Substitutions in a minibinder directed at a Shewanella zinc-binding protein

The target is a zinc-binding protein from Shewanella, or possibly one domain of it.

Target sequence: MNQIINNGDLPLVYSCSGSSNVAQLANSLAIELNALGIAEMSCISGVGGNVRPLVKLAKSGRPIIAIDGCPLSCSASCLNQHNIKATHHFELTNTMNLQKRQYNQCSQTDLQSALAMIISKISD

Starting binder sequence: MSRRERRFARRLARILRAIARAFRGASRELRVIVRALRRNFRHFRRGEGTLRQLAERFAHTGKVMSGSPDEMTRRQRRLRRRLYRASRRVLRAL

Predicted structure:
């Protein structure tokens, strides 16, 4: 696990969880943004479960990137329960025109393409 | 920090300066990635984090850049490989 050396000025990133290809891709994208030092990944489960320090972090005023694998948009929903609207929300089936499949993985090409698109969009 | 670690840090700094120069005209994605590298090195120079942590991030970033859908020049590809290899050498030495 690599901690972001730099501080609270980076956006926060949250991803949904699950076994589908698109849910796994959402998680991989959040991990990658954190590993590159472009965003700080935080725990959506803590937000959804009302874990006080994690909810406080989500309410800090930092920009928020929410990445969801499918239209159920679980990450956005968790944030919405605390009246938090993500600065950027990516729903991968719509954004990447991907078919949702259980217990499968997206290609490394899909990962790289999604990463490039997200980085470009959040830097606007 | 030890004398050996200072030497490794100087090598990474030289490579990073060359990368910053070579990637000025790169795609937006690649330019953002290079800015993140520079930020991480600045924090390391200020005493935030270890050389191992820096090298791990630099090696990872070098690998990610090779998978970018954006085309790179021959010089950019060479510098990316050099970043990756130098970072891995640091990790092996630690």
């Amino acid at each position: 696990m690599n901690q972001i050396i730099n501080n609270g000025d980076l956006p926060l990133v949250y991803s949904c969880s699950g076994s589908s290809n698109v849910a796994q891709l959402a998680n991989s994208l959040a991990i990658e943004l954190n590993a590159l030092g472009i965003a700080e990944m935080s725990c959506i489960s803590g937000v959804g479960g009302n874990v006080r320090p994690l909810v406080k972090l989500a309410k800090s005023g930092r920009p928020i990137i929410a990445i969801d694998g499918c239209p159920l948009s679980c990450s956005a929903s968790c944030l919405n329960q605390h009246n938090i609207k993500a600065t950027h929300h990516f729903e991968l089936t719509n954004t990447m025109n991907l078919q949702k499949r259980q217990y499968n993985q997206c290609s490394q090409t899909d990962l790289q393409s999604a990463l490039a698109m997200i980085i470009s969009k959040i830097s606007d | 920090m030890s004398r050996r670690e200072r030497r490794f840090a100087r090598r990474l700094a030289r490579i990073l300066r060359a990368i910053a120069r070579a990637f000025r005209g790169a795609s937006r994605e690649l330019r953002v990635i290079v800015r993140a590298l520079r930020r991480n090195f600045r924090h390391f120079r200020r005493g935030e984090g270890t050389l191992r942590q820096l090298a791990e991030r630099f090696a990872h970033t070098g690998k990610v850049m090779s998978g970018s859908p954006d085309e790179m020049t021959r010089r950019q590809r060479r510098l990316r490989r050099r970043l990756y290899r130098a970072s891995r050498r640091v990790l092996r030495a630690l």

All structures and binding outcomes described here come from computation, and none from experiment.

The first candidate, E48A/R57S, shows a large predicted loss in affinity against the starting design. In that design, binder Arg57 on helix 3 hydrogen-bonds to the backbone of target Ala35 and rests against Ala35 and Leu36, while the binder's loop residue Glu48 only grazes target Ile5. The variant cannot be placed reliably. Serine is probably too short to replace the arginine, although Ala48 may also contribute.

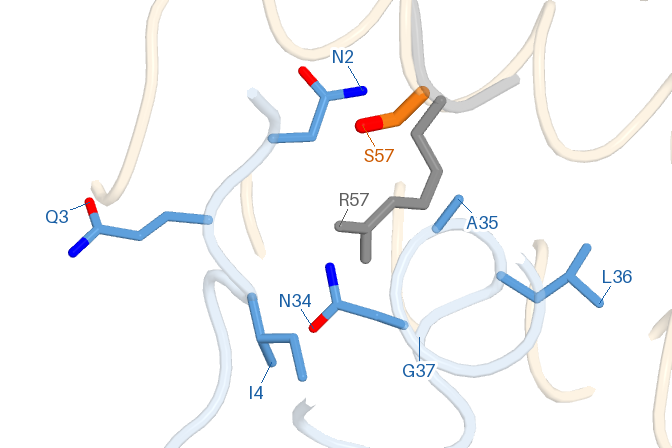
R57S, overlaid on the earlier pose near target Ala35 and Leu36, with the old side chain in gray, the new one in orange and target residues in blue. Each close-up shows one of several predicted models, with close polar atoms joined by dashes; some don't hold up in repeat predictions, and the text doesn't count them.

The pairing H43Y/H60Y is predicted to be unfavorable. Binder His43 on helix 2 lies against target Ile5, and His60 on helix 3 contacts target Glu32 and Ala35, hydrogen-bonding to the glutamate. With tyrosines, the binding mode becomes uncertain, perhaps because the larger rings fit poorly.

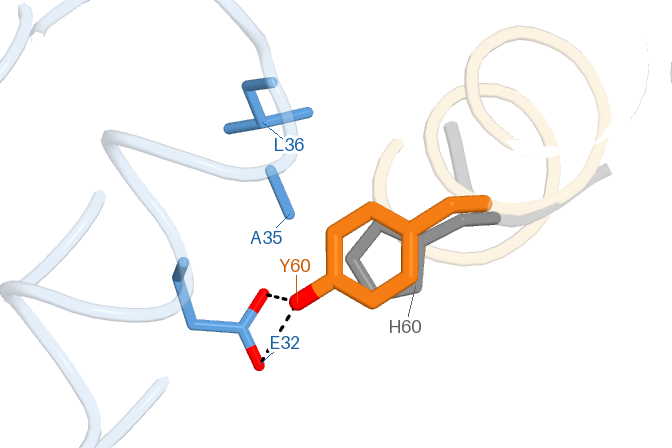
H60Y beside target Glu32, Ala35 and Leu36.

The A36E/N40T variant's engagement with the target likely fades sharply. On helix 2, binder Ala36 just reaches target Leu36, Gly37 and Ile38, and Asn40 has no stable partner. No dependable complex emerges, plausibly because glutamate brings bulk and charge to a close, largely nonpolar spot.

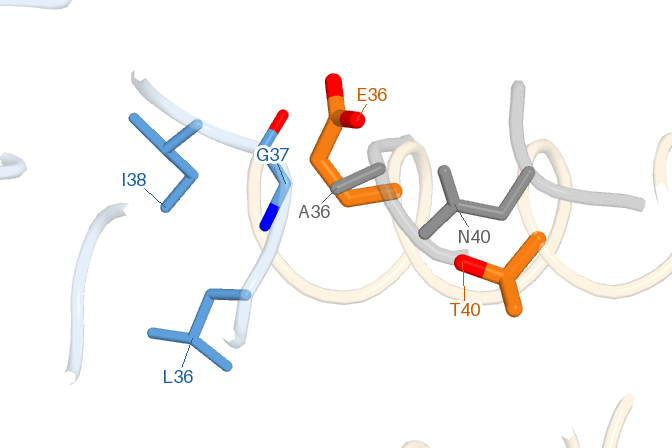
A36E/N40T near target Leu36, Gly37 and Ile38.

With E56V/H60W, the binder is expected to end up much weaker, and its position is unresolved. Binder Glu56 on helix 3 has no regular target contact to lose, so suspicion falls on Trp60, which may be too large to reproduce the histidine's hydrogen bond to target Glu32.

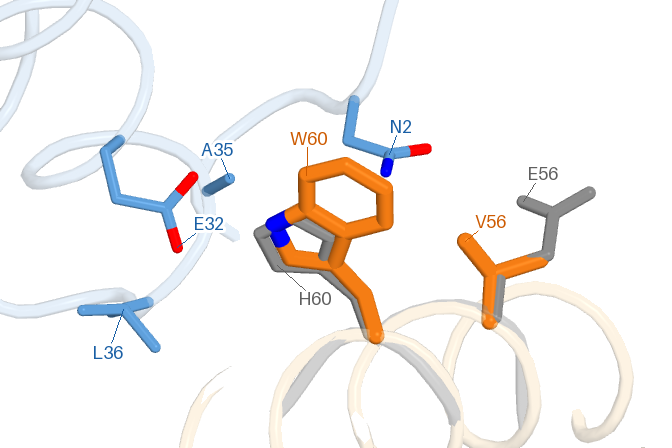
E56V/H60W, overlaid on the earlier pose near target Glu32, Ala35 and Leu36.

For R57K/V64I, the prediction is a large loss in affinity. Both binder positions originally touch target Leu36, and the new pair yields no trustworthy pose. Lysine keeps the charge but lacks arginine's flat, hydrogen-bonding guanidinium group, and isoleucine adds bulk. Either could upset the fit of helix 3.

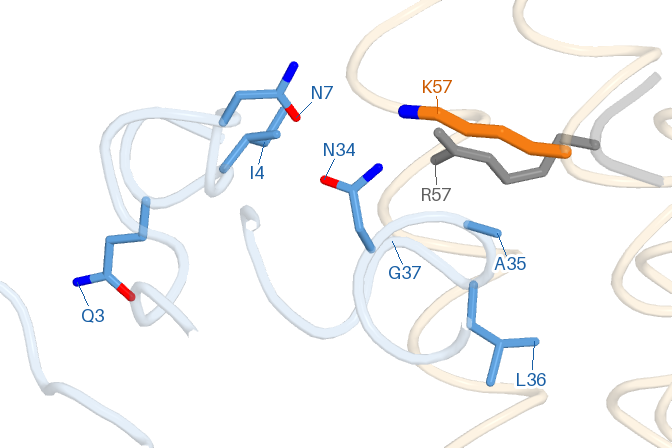
R57K near target Asn34, Ala35, Leu36 and Gly37.

The combination R28E/E48L is computed to be strongly unfavorable, with no reliable placement. Binder Arg28 on helix 2 lies against target Ser123 and forms a salt bridge with Asp124, which a glutamate would be expected to repel. Leu48 meanwhile removes a charge from the loop near target Ile5.

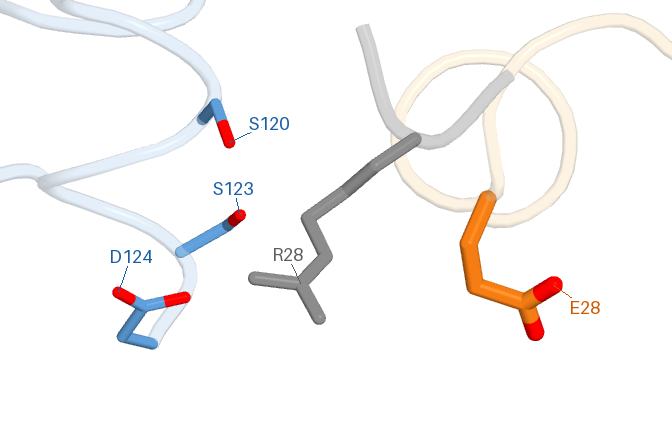
R28E, overlaid on the earlier pose near target Ser120, Ser123 and Asp124.

Engagement likely weakens with E48Q/E56H, and the modelled complex becomes uncertain. Binder Glu48 only brushes target Ile5 and Glu56 has no persistent partner, so the contacts do not explain the result.

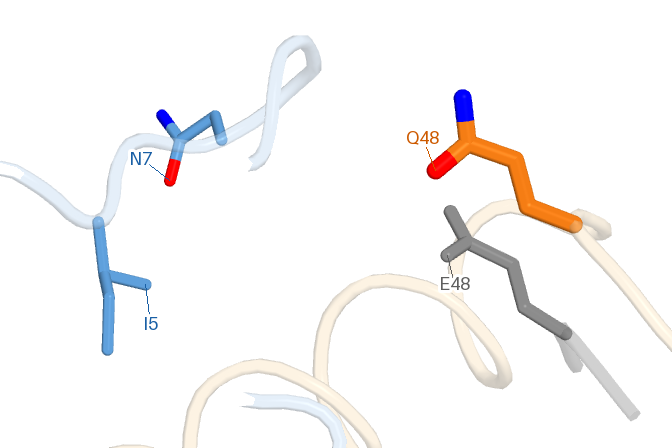
E48Q near target Ile5 and Asn7.

Swapping in E48D/R57D gives a much weaker predicted binder that finds no clear pose. Asp48 shortens the binder's loop side chain near target Ile5. Asp57 is short and cannot donate arginine's hydrogen bond to the backbone of target Ala35, making it the likelier cause.

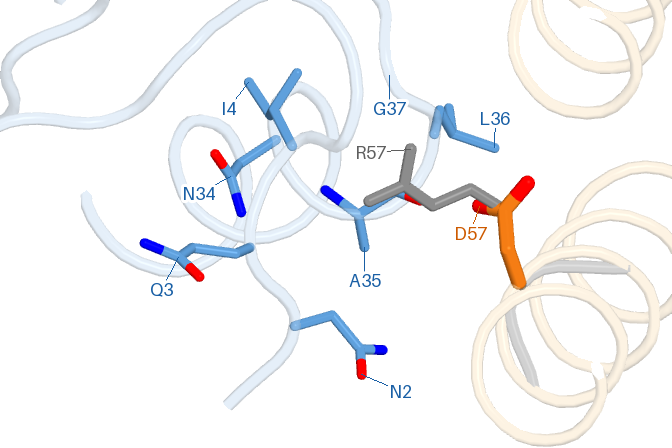
R57D, overlaid on the earlier pose near target Ala35 and Leu36.

Variant R28N/N40Q shows essentially no change in predicted affinity. Binder Asn28 gives up the salt bridge to target Asp124 but hydrogen-bonds to Ser123, while the longer Gln40 reaches the backbone of target Leu36. These changes may offset one another, and the starting design remains the running best.

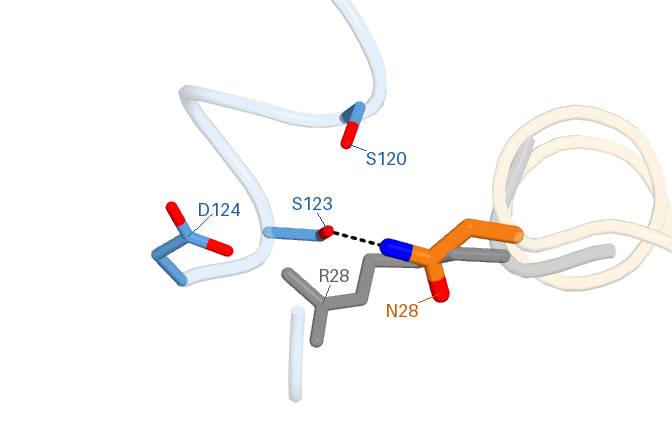
R28N beside target Ser120, Ser123 and Asp124.

The R57K/P69A candidate is predicted to be unfavorable and cannot be positioned with confidence. The binder's loop residue Pro69 only skims target Gln112 and Ala116, though alanine could loosen that loop. The recurrence of Lys57 in a weaker design suggests that positive charge alone does not replace arginine at target Ala35.

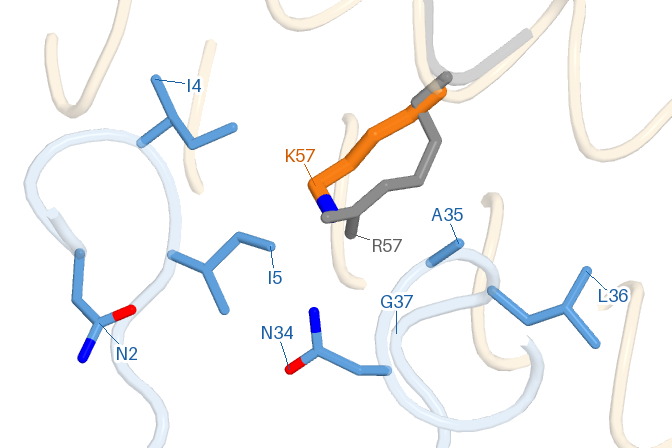
R57K near target Ala35, Leu36 and Gly37.

The L30M/N40R variant's engagement likely intensifies greatly. Binder position 30 on helix 2 has no lasting target contact as leucine or methionine. Arg40, however, lies against target Ile5, which asparagine did not, presumably using its long aliphatic stem. Binder Gln53 also meets Ile5, Arg39 gains a salt bridge with target Asp9, and Arg28 extends to target Ser120. Although their separate contributions are unknown, both substitutions pass into the new running best.

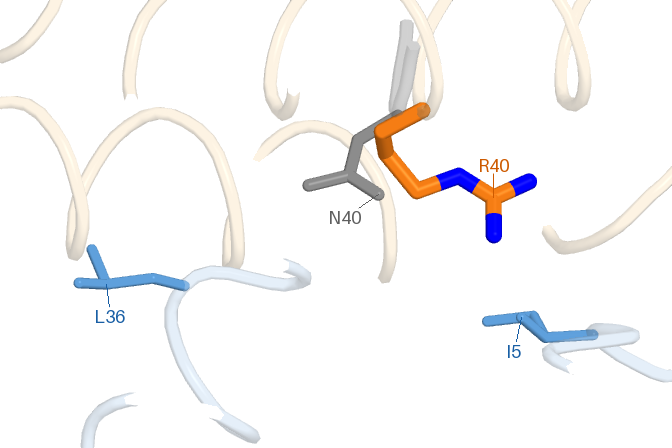
N40R beside target Ile5 and Leu36.

With I33A/R57L, the binder is expected to be much weaker than the running best, and no credible complex forms. Alanine trims binder Ile33 on helix 2, which covers target Ile119, and Leu57 cannot hydrogen-bond to the backbone of target Ala35. Either loss could matter.

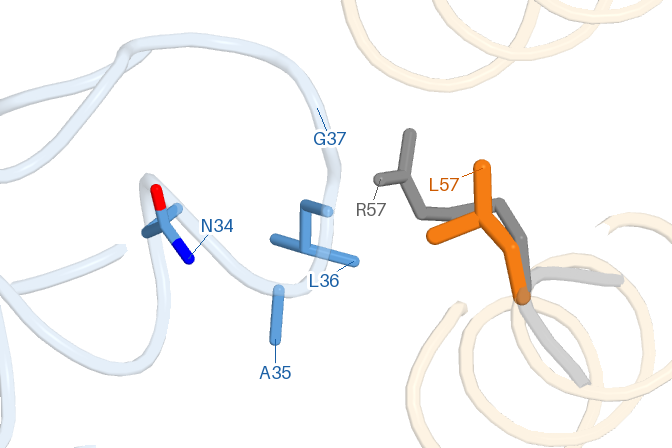
R57L, overlaid on the earlier pose near target Ala35 and Leu36.

For V32T/V64H, predicted affinity is about unchanged. Binder Thr32 on helix 2, similar in shape to valine, keeps its contacts with target Ile38 and Ile119 and adds a hydrogen bond to Ser123. Binder His64 leaves target Leu36 and only grazes Glu32, while binder Ile33 picks up Leu36. Gains and losses may cancel, and neither substitution is kept.

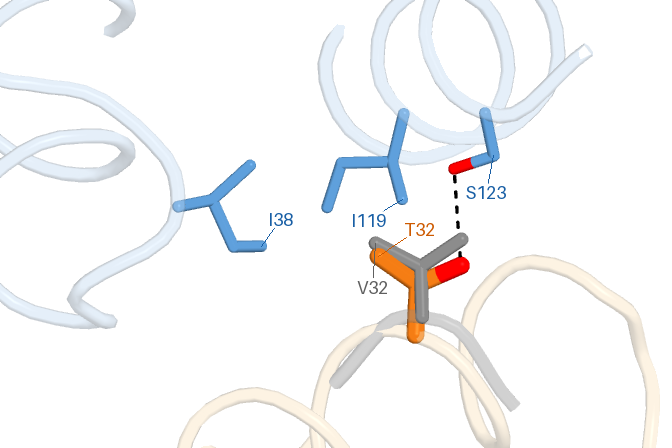
V32T beside target Ile38, Ile119 and Ser123.

The pair A36L/H43V is computed to be strongly unfavorable and leaves the pose undetermined. Binder His43 now makes only glancing contact with target Asn6 and Asp9, polar residues to which valine offers little. Leu36 in the binder, like the earlier glutamate, may be too large for the space beside target Gly37.

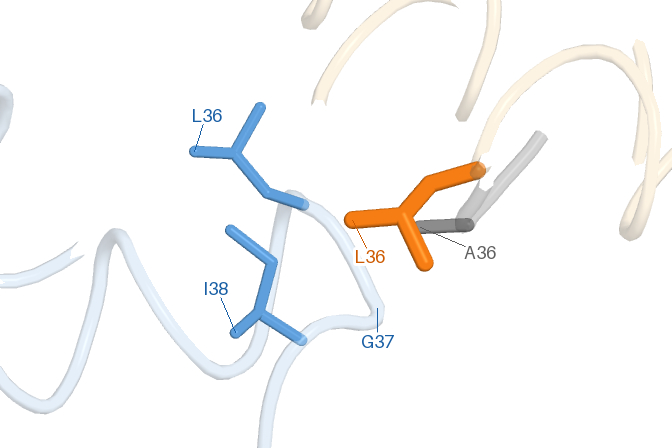
A36L near target Leu36, Gly37 and Ile38.

Engagement likely fades with R39A/E48D. In the running best, binder Arg39 on helix 2 pairs with target Asp9 and rests on Leu10, and both Arg39 and Glu48 hydrogen-bond to the backbone of target Asn6. Neither shorter replacement holds a target contact, and binder Arg40 and Gln53 lose target Ile5. The target's N-terminal segment appears to need side chains with reach.

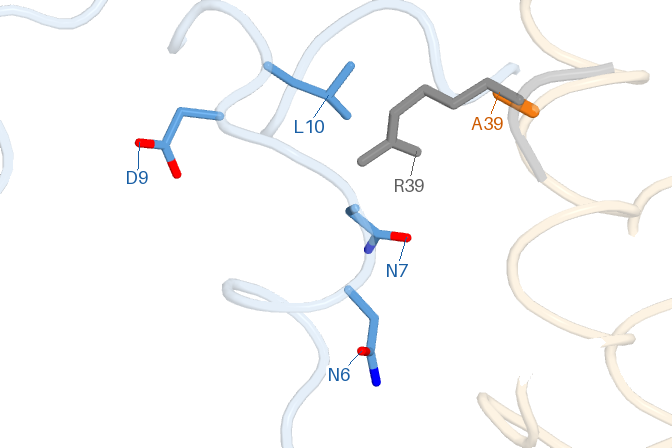
R39A near target Asn6, Asn7, Asp9 and Leu10.

Swapping in R28K/H43Q yields a stronger predicted binder. Binder Lys28 preserves the contacts with target Ser120 and Ser123 and the salt bridge to Asp124. Where histidine made little contact, the flexible amide of binder Gln43 hydrogen-bonds to target Asn7 and the backbone of Asn6. Binder Arg39 also bonds to Asn7, and binder Gly47 and Gly49 pair backbone to backbone with target Gln3, although binder Gln53 slips off target Ile5. This polar network probably explains the gain, and both substitutions enter the running best.

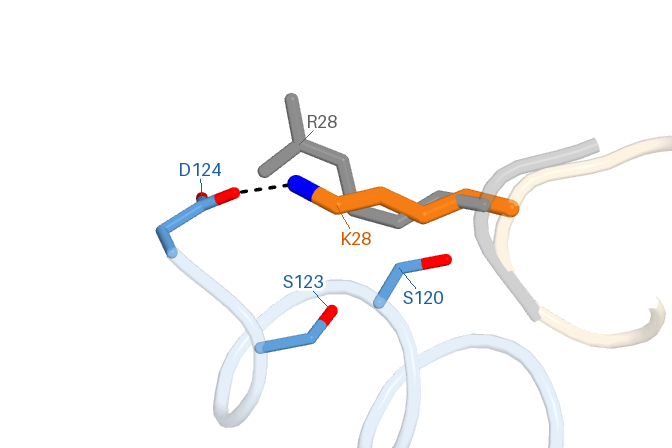
R28K beside target Ser120, Ser123 and Asp124.

Variant E48K/Q53H shows a large predicted loss in affinity. Binder Glu48 now lies on target Ile5 and hydrogen-bonds to the backbone of Asn6, whereas lysine merely brushes target Gln3 and Ile5. Binder His53 on helix 3 contacts Ile5 more fully than glutamine did, but binder Arg39 and Gln43 both lose target Asn7. The glutamate may therefore help organize the surrounding network.

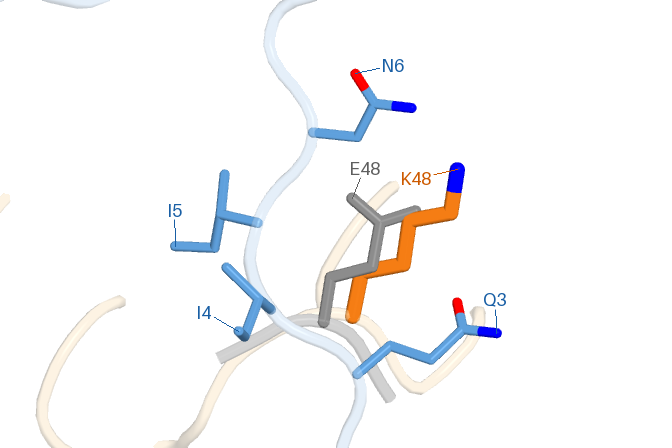
E48K near target Gln3, Ile5 and Asn6.

The loop substitutions S68Y/E71D are predicted to be favorable. Binder Ser68 has no stable partner, but tyrosine lays its ring against target Gln112 and Ala116 and hydrogen-bonds to the Gln112 backbone. Binder Glu29 also gains contact with target Ser120. Position 71 stays away from the target with either acid, so Tyr68 is the more plausible source of the gain. Both are carried forward.

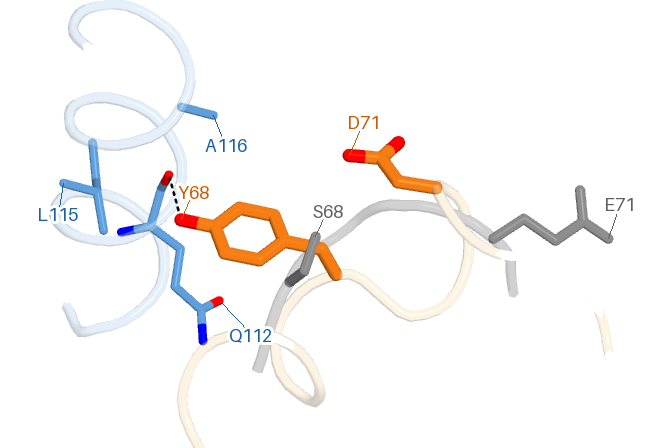
S68Y/E71D, with target Gln112, Leu115 and Ala116.

The R39S/G47L variant's engagement likely falls steeply, with no convincing pose. Serine is too short to match binder Arg39's contacts with target Asn7, Asp9 and Leu10. Leucine may also restrict the binder loop where Gly47 bonds to the backbone of target Gln3.

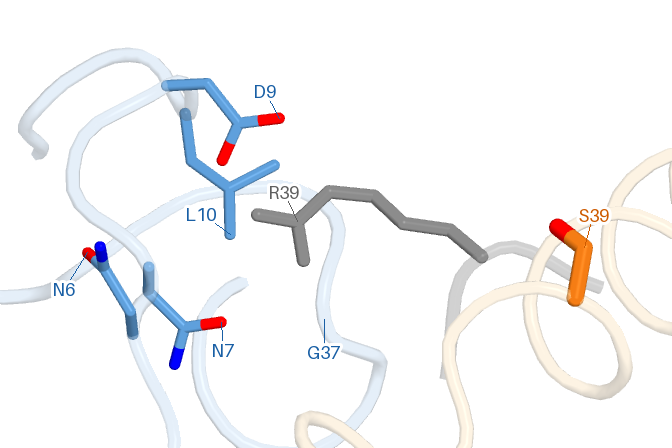
R39S, overlaid on the earlier pose near target Asn7, Asp9 and Leu10.

The best design overall carries R28K/L30M/N40R/H43Q/S68Y/E71D. It is predicted to bind far better than the starting design, and its interface is modelled with confidence.

Final binder sequence: MSRRERRFARRLARILRAIARAFRGASKEMRVIVRALRRRFRQFRRGEGTLRQLAERFAHTGKVMSGYPDDMTRRQRRLRRRLYRASRRVLRAL

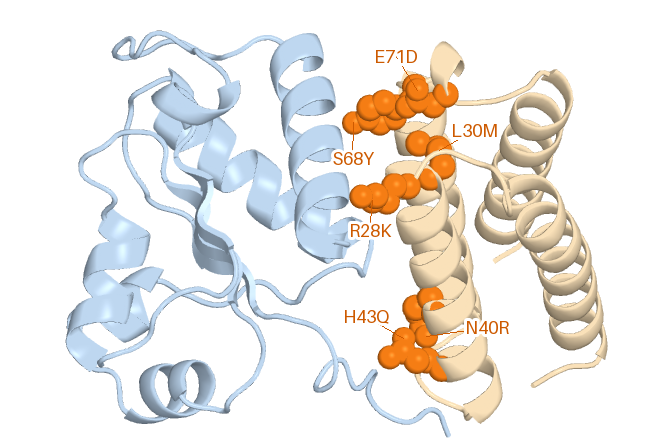
The final complex, with the target in pale blue, the binder in pale orange and side chains that differ from the start as orange spheres.

The predictions favor long, polar side chains along the target's N-terminal segment: binder Arg39 at target Asn7, Asp9 and Leu10, Arg40 at Ile5, Gln43 at Asn6 and Asn7, and Glu48 at Ile5 and Asn6. Binder Gly47 and Gly49 supply backbone hydrogen bonds to target Gln3. Around target Glu32, Ala35 and Leu36, the favored binder residues remain Arg57 and His60, supported by Thr61 and Val64. The target's C-terminal helix is met by binder Glu29, compact branched residues at 32 and 33 over Ile119, and Tyr68 at Gln112 and Ala116, with a basic residue at binder position 28 facing target Asp124.

The predictions disfavor replacing binder Arg57 or Glu48, shortening Arg39 or Ile33, enlarging Ala36, Gly47 or His60, and placing an acid at position 28. Because every candidate combines two substitutions, these preferences are inferences, best supported where different pairings at one position agree.